Side-chain swaps in a minibinder against a Bacillaceae helix-turn-helix transcriptional regulator

Target sequence: MPIKDLAVCNQIIAKEVKVYDSEKFRLIRLYSGMSQRDFAEYIGVSTATIAHIETGNRTVTPMVKSRLAEKFDLTDDFLKYVDRYRRLSQ

Starting binder, 91 residues: SMSEAEKKRLKEIIDFMIEDLIHSFRFNAKRAKSKEEREVKEKLADILEKGGEDEVEKFAKVFYKAKIKMSSLLKKKLRDLEKAVKIWRAA

Predicted complex (target, then binder):
């Protein structure tokens, strides 16, 4: 990759960090006040799928990401909640 | 016999737990299947939003007397908040 494109790649990587990883997935559920069973019903997957994603044993598939994006916005308020959760969990 | 630093950190944790419950009830109210369920969940969020830790007892009374289904996560969040406030008041 050309040297001048390194900064563009870093910007793309930073934008990709906003994508649903296991921690953000779990925090969306906690933020919404849902059990794993209720969250599974909410997004239309099995409870086992929720549990596996949250423990890191399964990735968040494009199908799951699409369903979640239809129902939940990654708002500034949610991102501030994530930041506070991380600080207080240390 | 808590230090001032420990009391300050406990207060920060309680404030976060209160904010967490407010968000949970606002979100669950949006999903409510009935007007009664929505109104109860909005009332609960309002109690904590207006009164904070001073109104946790009132919040708990409304929560436990409600005739609507509450998720196991919401029940756990309330129990954890009650424990933290009890420790805070004893300090």
């Amino acid at each position: 990759m050309p040297i001048k494109d390194l900064a563009v790649c870093n910007q793309i990587i930073a934008k990709e960090v906003k994508v649903y990883d296991s921690e953000k997935f779990r925090l969306i559920r906690l933020y919404s006040g849902m059990s794993q069973r209720d969250f599974a019903e909410y997004i239309g997957v099995s409870t086992a799928t929720i549990a596996h994603i949250e423990t890191g044993n399964r990735t968040v598939t494009p199908m799951v990401k699409s369903r979640l994006a239809e129902k939940f916005d990654l708002t500034d308020d949610f991102l501030k909640y994530v930041d506070r959760y991380r600080r207080l969990s240390q | 016999s808590m230090s001032e630093a420990e009391k300050k950190r406990l207060k920060e944790i309680i404030d976060f737990m209160i904010e967490d419950l407010i968000h949970s009830f606002r979100f669950n109210a949006k999903r409510a299947k009935s007007k009664e369920e929505r109104e109860v969940k909005e009332k609960l969020a309002d109690i904590l939003e207006k009164g904070g830790e001073d109104e946790v007892e009132k919040f708990a009374k409304v929560f436990y007397k409600a005739k609507i289904k509450m998720s196991s996560l919401l029940k756990k969040k309330l129990r954890d908040l009650e424990k933290a406030v009890k420790i805070w008041r004893a300090a």

The site comprised target residues R29 to S35, where a helix runs into a loop, along with D38, Y42, K71, F72 and a helical face carrying Y81, R84, Y85 and L88. The binder met it with helix 1, helix 4 and the loop residue S71. All structures and binding outcomes here were predicted by computer, and none was measured. Each variant was built on the best design so far, called the reference, which was initially the starting binder. Swaps always refer to binder residues.

S24Q/L73N was predicted to be severely damaging. Binder S24, in helix 1, had only grazed target L30 to G33, while L73, in helix 4, had packed against target L30, G33 and M34. The variant had no reliable modelled pose. Glutamine may have crowded the target backbone, or polar asparagine may have suited the hydrophobic patch poorly, but the two effects could not be separated.

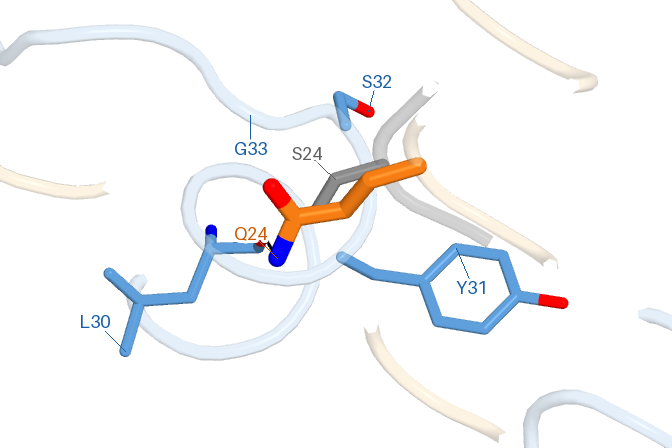
S24Q beside target L30, Y31, S32 and G33, with the old side chain in gray, the new one in orange and target residues in blue. The close-ups each come from a single predicted structure, whose polar contacts are dashed; a bond that most other predictions lack is treated as absent in the text.

D20F/K77Q was predicted to bind far worse. In the reference, D20 of helix 1 hydrogen-bonded to target Y81 and lay against it, and K77 of helix 4 donated a hydrogen bond to the backbone of target L30. Phenylalanine is bulky and has no polar group, and glutamine is shorter than lysine and uncharged. Either might explain why the model found no convincing complex.

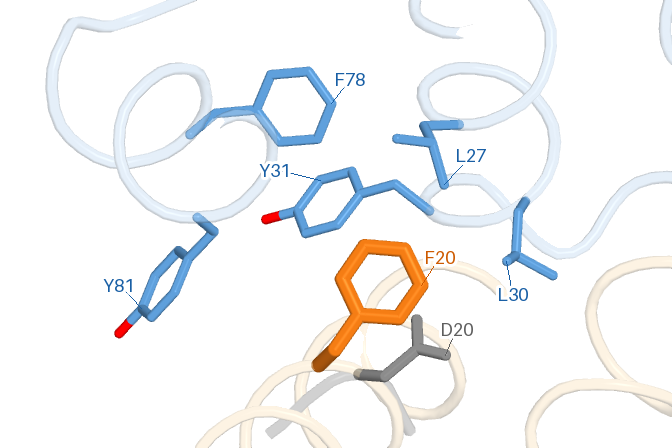
D20F with target L27, L30, Y31, F78 and Y81.

With F16D/E19L, predicted binding was much weaker, and the binder could not be placed reliably. Both positions lie in helix 1, where F16 had rested on target Y81, R84, Y85 and L88, and E19 had formed a salt bridge with target R84. The pair put a charge against a largely hydrophobic surface and removed an ion pair, leaving the cause open.

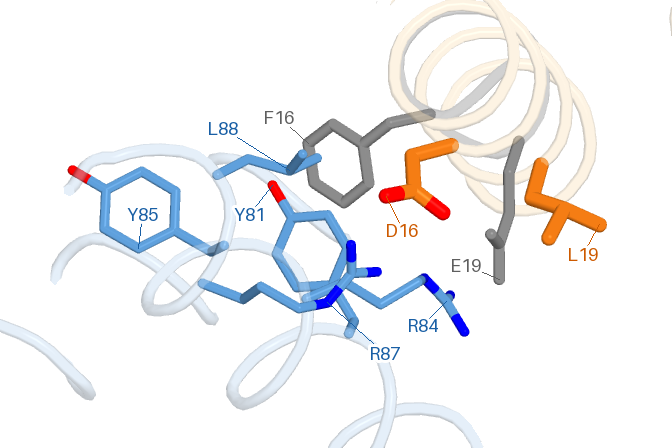
F16D/E19L with target Y81, R84, Y85, R87 and L88.

L73K/K77R gave far lower predicted affinity. Lysine brought a charge to the spot where leucine had covered target L30, G33 and M34, and arginine brought a broader head group to the hydrogen bond with the target L30 backbone. Without a dependable pose, neither helix 4 swap could be singled out.

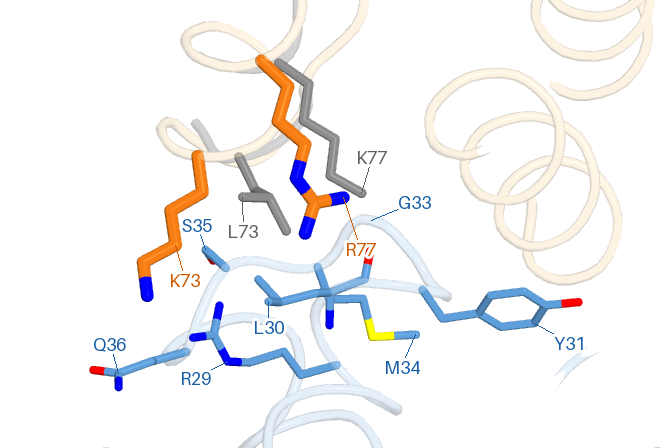
L73K/K77R, overlaid on the reference pose, near target L30, G33 and M34.

H23F was predicted to be highly damaging, leaving no credible docking. Binder H23, in helix 1, had both packed against target Y31 and hydrogen-bonded to it. Phenylalanine keeps a ring but cannot form that bond, which this reference may have depended on.

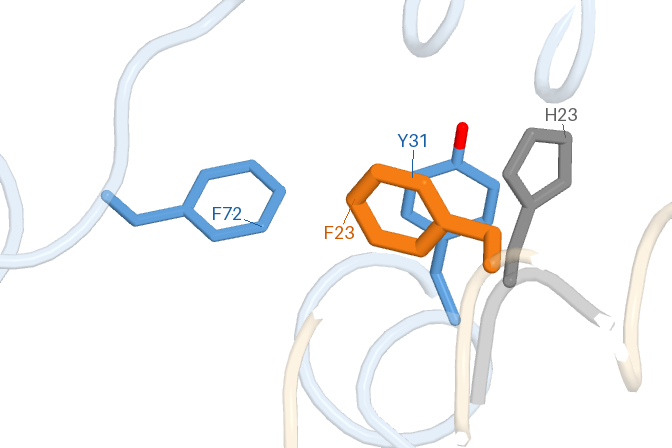
H23F with target Y31 and F72.

S72K/L73V was predicted to be tolerated, scarcely differing from the reference, which stayed in place. At the start of helix 4, binder S72 had just brushed target S35, and lysine made no lasting contact. V73 covered target L30, G33 and M34 as leucine had, suggesting that a smaller hydrophobic side chain could serve this patch.

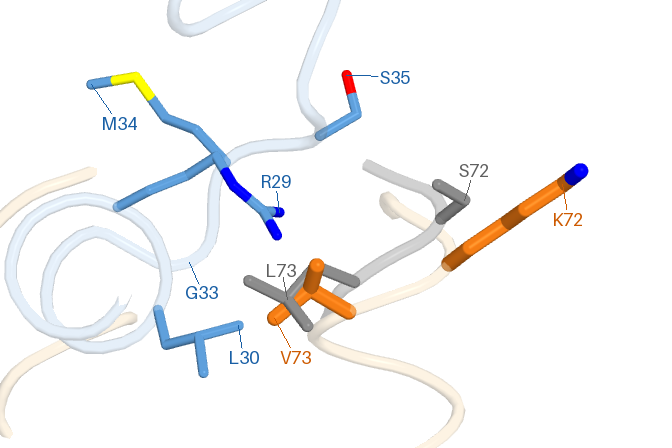
S72K/L73V with target R29, L30, G33, M34 and S35.

E19L alone was predicted to bind better and became the reference. The salt bridge to target R84 gave way to packing against the same residue, and binder S24 gained a hydrogen bond to the target L30 backbone. Arginine's long aliphatic stem can suit a leucine, whereas an exposed ion pair often contributes little. This pointed to F16D as the likely problem in the earlier pair.

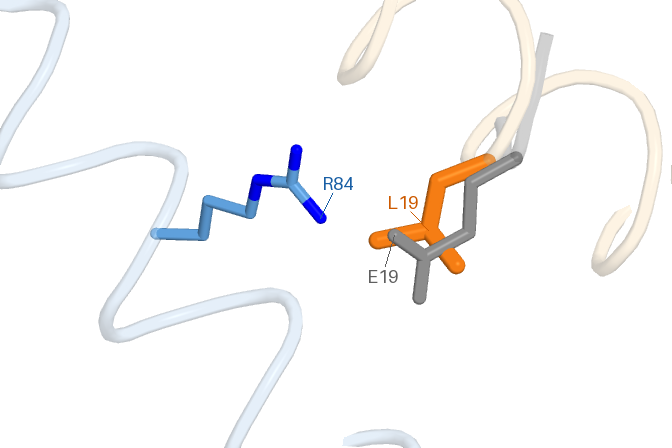
E19L beside target R84.

H23F, now on the L19 reference, left predicted binding about unchanged and was not kept. Histidine had touched target Y31 and D77. Phenylalanine lost the hydrogen bond to Y31 but kept both contacts and reached target Y81, while binder F27 came off target Y42 and binder L74 off target G33. Gains and losses may have cancelled, and the contrast with the first H23F variant showed that the swap's effect depended on its background.

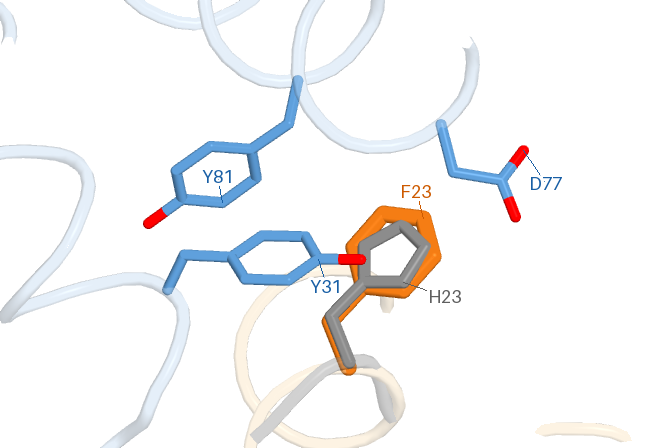
H23F on the L19 reference, with target Y31, D77 and Y81.

H23F/A84S was predicted to be advantageous, and both swaps were carried forward. F23 again lay against target Y31, D77 and Y81, and binder F27 again lost target Y42, though binder L74 kept its contact this time. The comparison with H23F alone implicated A84S. Yet binder position 84, in helix 4, had no persistent target contact as either alanine or serine, so the contacts did not explain the gain.

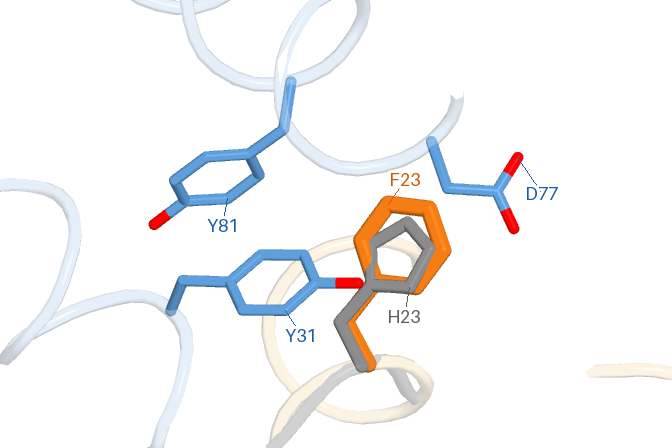
H23F, from the H23F/A84S variant, with target Y31, D77 and Y81.

For F16I/D20S, predicted affinity was much lower and no trustworthy pose emerged. Isoleucine is hydrophobic but lacks the broad ring that had spanned target Y81, R84, Y85 and L88. Serine shortened and neutralized the side chain that had bonded to target Y81. This variant could not show which mattered.

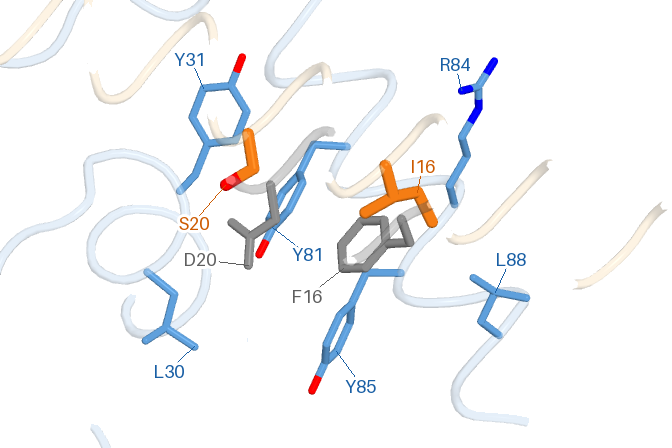
F16I/D20S with target L30, Y31, Y81, R84, Y85 and L88.

E12Y/R31G was also predicted to bind far worse, with the binder's placement uncertain. Both swaps fell in helix 1. Binder E12 had been at the fringe of the interface near target L88, and binder R31 had packed against target M34 and Y42. Glycine removes such packing and tends to destabilize helices, although the added bulk of tyrosine could also have contributed.

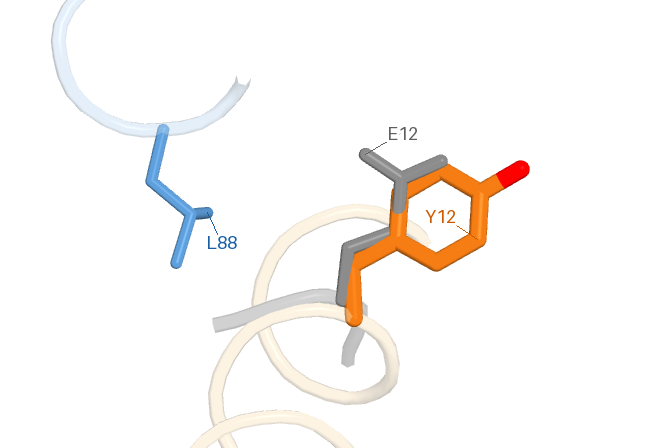
E12Y, from the E12Y/R31G variant, beside target L88.

F16H made predicted binding much weaker on its own, and the model settled on no clear complex. Histidine is flat and aromatic, but smaller and more polar than phenylalanine. Taken with the aspartate and isoleucine variants, this suggested that the surface of target Y81, R84, Y85 and L88 called for a large nonpolar ring.

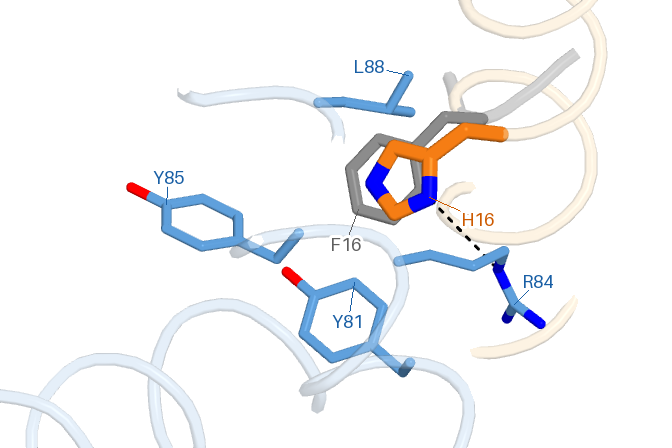
F16H with target Y81, R84, Y85 and L88.

S71A was predicted to be strongly damaging. The hydroxyl of this binder loop residue had hydrogen-bonded to the backbone of target G33, and alanine lacks only that group. As the variant had no reliable pose, the bond probably helped anchor the loop, though the hydroxyl may also have stabilized the start of helix 4.

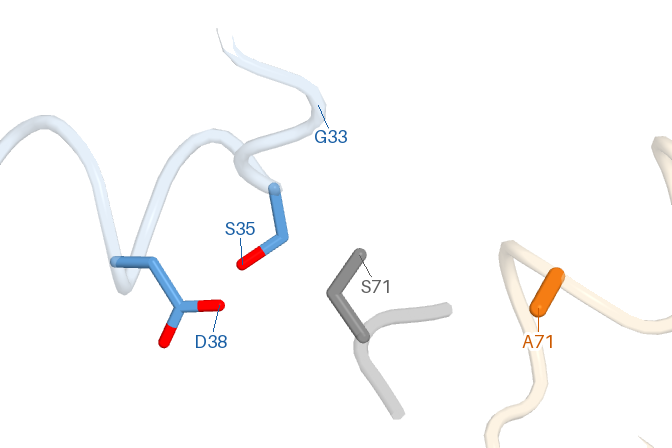
S71A, overlaid on the reference pose, with target G33, S35 and D38.

D20S/N28Q gave higher predicted affinity and became the reference. In helix 1, N28 had hydrogen-bonded to the backbone of target S32, and the longer glutamine reached the backbone of G33 as well. S20 kept only a light touch on target Y81, and binder R31 lost target M34. The added backbone bond was a plausible source of the gain, but neither swap was tested alone. Serine's acceptability here made F16I the likelier culprit in F16I/D20S.

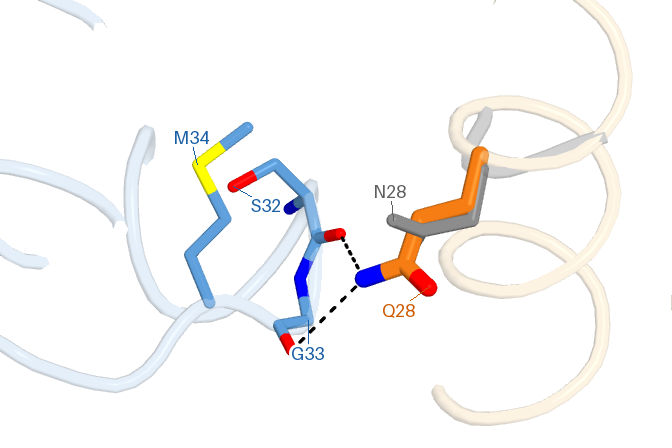
N28Q, from the D20S/N28Q variant, with target S32, G33 and M34.

With F23T/R31I, predicted binding was stronger again, and the pair was kept. Threonine gave up the ring's contacts with target D77 and Y81 but stayed against target Y31 and hydrogen-bonded to its backbone. Isoleucine packed against target Y42 as arginine had, without the charge. Binder L19 now reached target Y81, and binder F27 regained Y42 while losing M34. The smaller side chains may have let helix 1 seat more snugly, though their separate contributions were unknown.

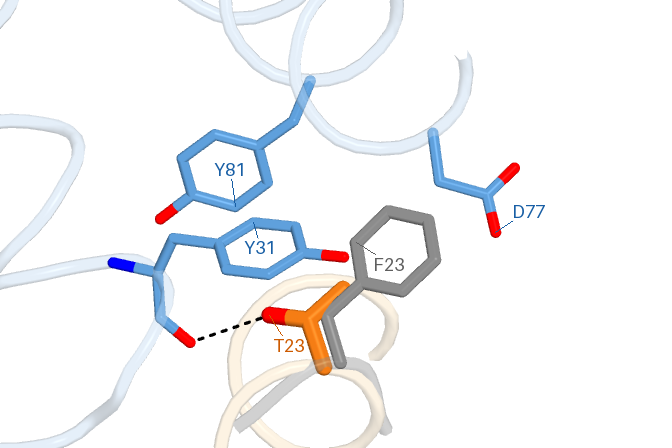
F23T, from the F23T/R31I variant, with target Y31, D77 and Y81.

S20I/S24L was predicted to bind much worse and yielded no dependable pose. In this reference, S20 hydrogen-bonded to target Y81 and packed against it. S24 bonded to the backbone of target L30, Y31 and G33, and its own main chain also bonded to that of Y31. The swaps replaced both hydroxyls with larger nonpolar groups, probably leaving too little room and unsatisfied polar partners.

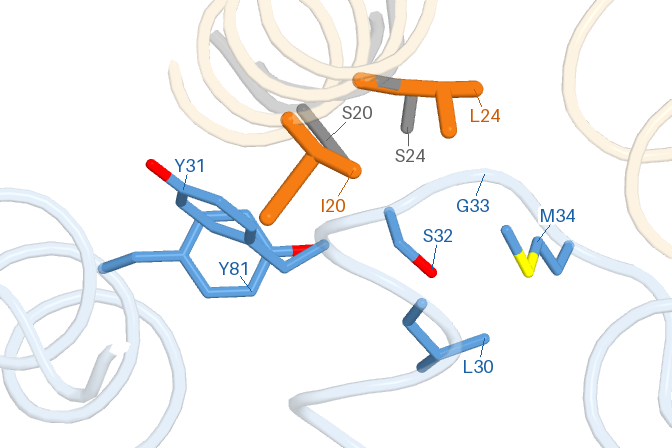
S20I/S24L, overlaid on the reference pose, with target L30, Y31, S32, G33, M34 and Y81.

The best design overall was the F23T/R31I variant, which differed from the start by E19L/D20S/H23T/N28Q/R31I/A84S. It was predicted to bind far better than the starting binder, with a confidently modelled interface.

Final binder: SMSEAEKKRLKEIIDFMILSLITSFRFQAKIAKSKEEREVKEKLADILEKGGEDEVEKFAKVFYKAKIKMSSLLKKKLRDLEKSVKIWRAA

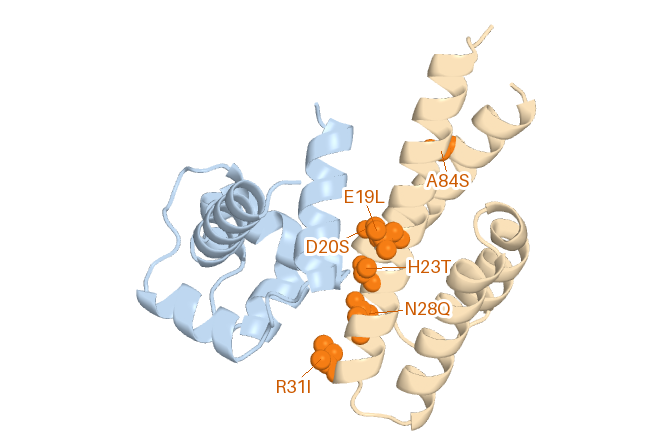
The whole final complex, with the target in pale blue, the binder in pale orange and side chains that differ from the start as orange spheres.

The predictions favored a binder that combined hydrophobic packing with hydrogen bonds to the target backbone from L30 to G33. For packing, they favored phenylalanine at binder position 16 against target Y81, R84, Y85 and L88, leucine over glutamate at 19, and leucine or valine at 73 against target L30, G33 and M34. Binder F27, never varied, and I31 covered target Y42. The backbone bonds came from small hydroxyl side chains at binder positions 23, 24 and 71 and from the longer Q28 and K77, while binder R9, also never varied, bonded to the backbone of target L88. Position 20 suited a small polar residue beside target Y81.

The clearest things to avoid, by these predictions, were replacing binder F16 with a smaller or more polar residue and removing the S71 hydroxyl. Bulk at binder position 20 or 24, a polar or charged residue at 73, glycine at 31, tyrosine at 12 and replacement of K77 were also disfavored, although that evidence came only from paired swaps.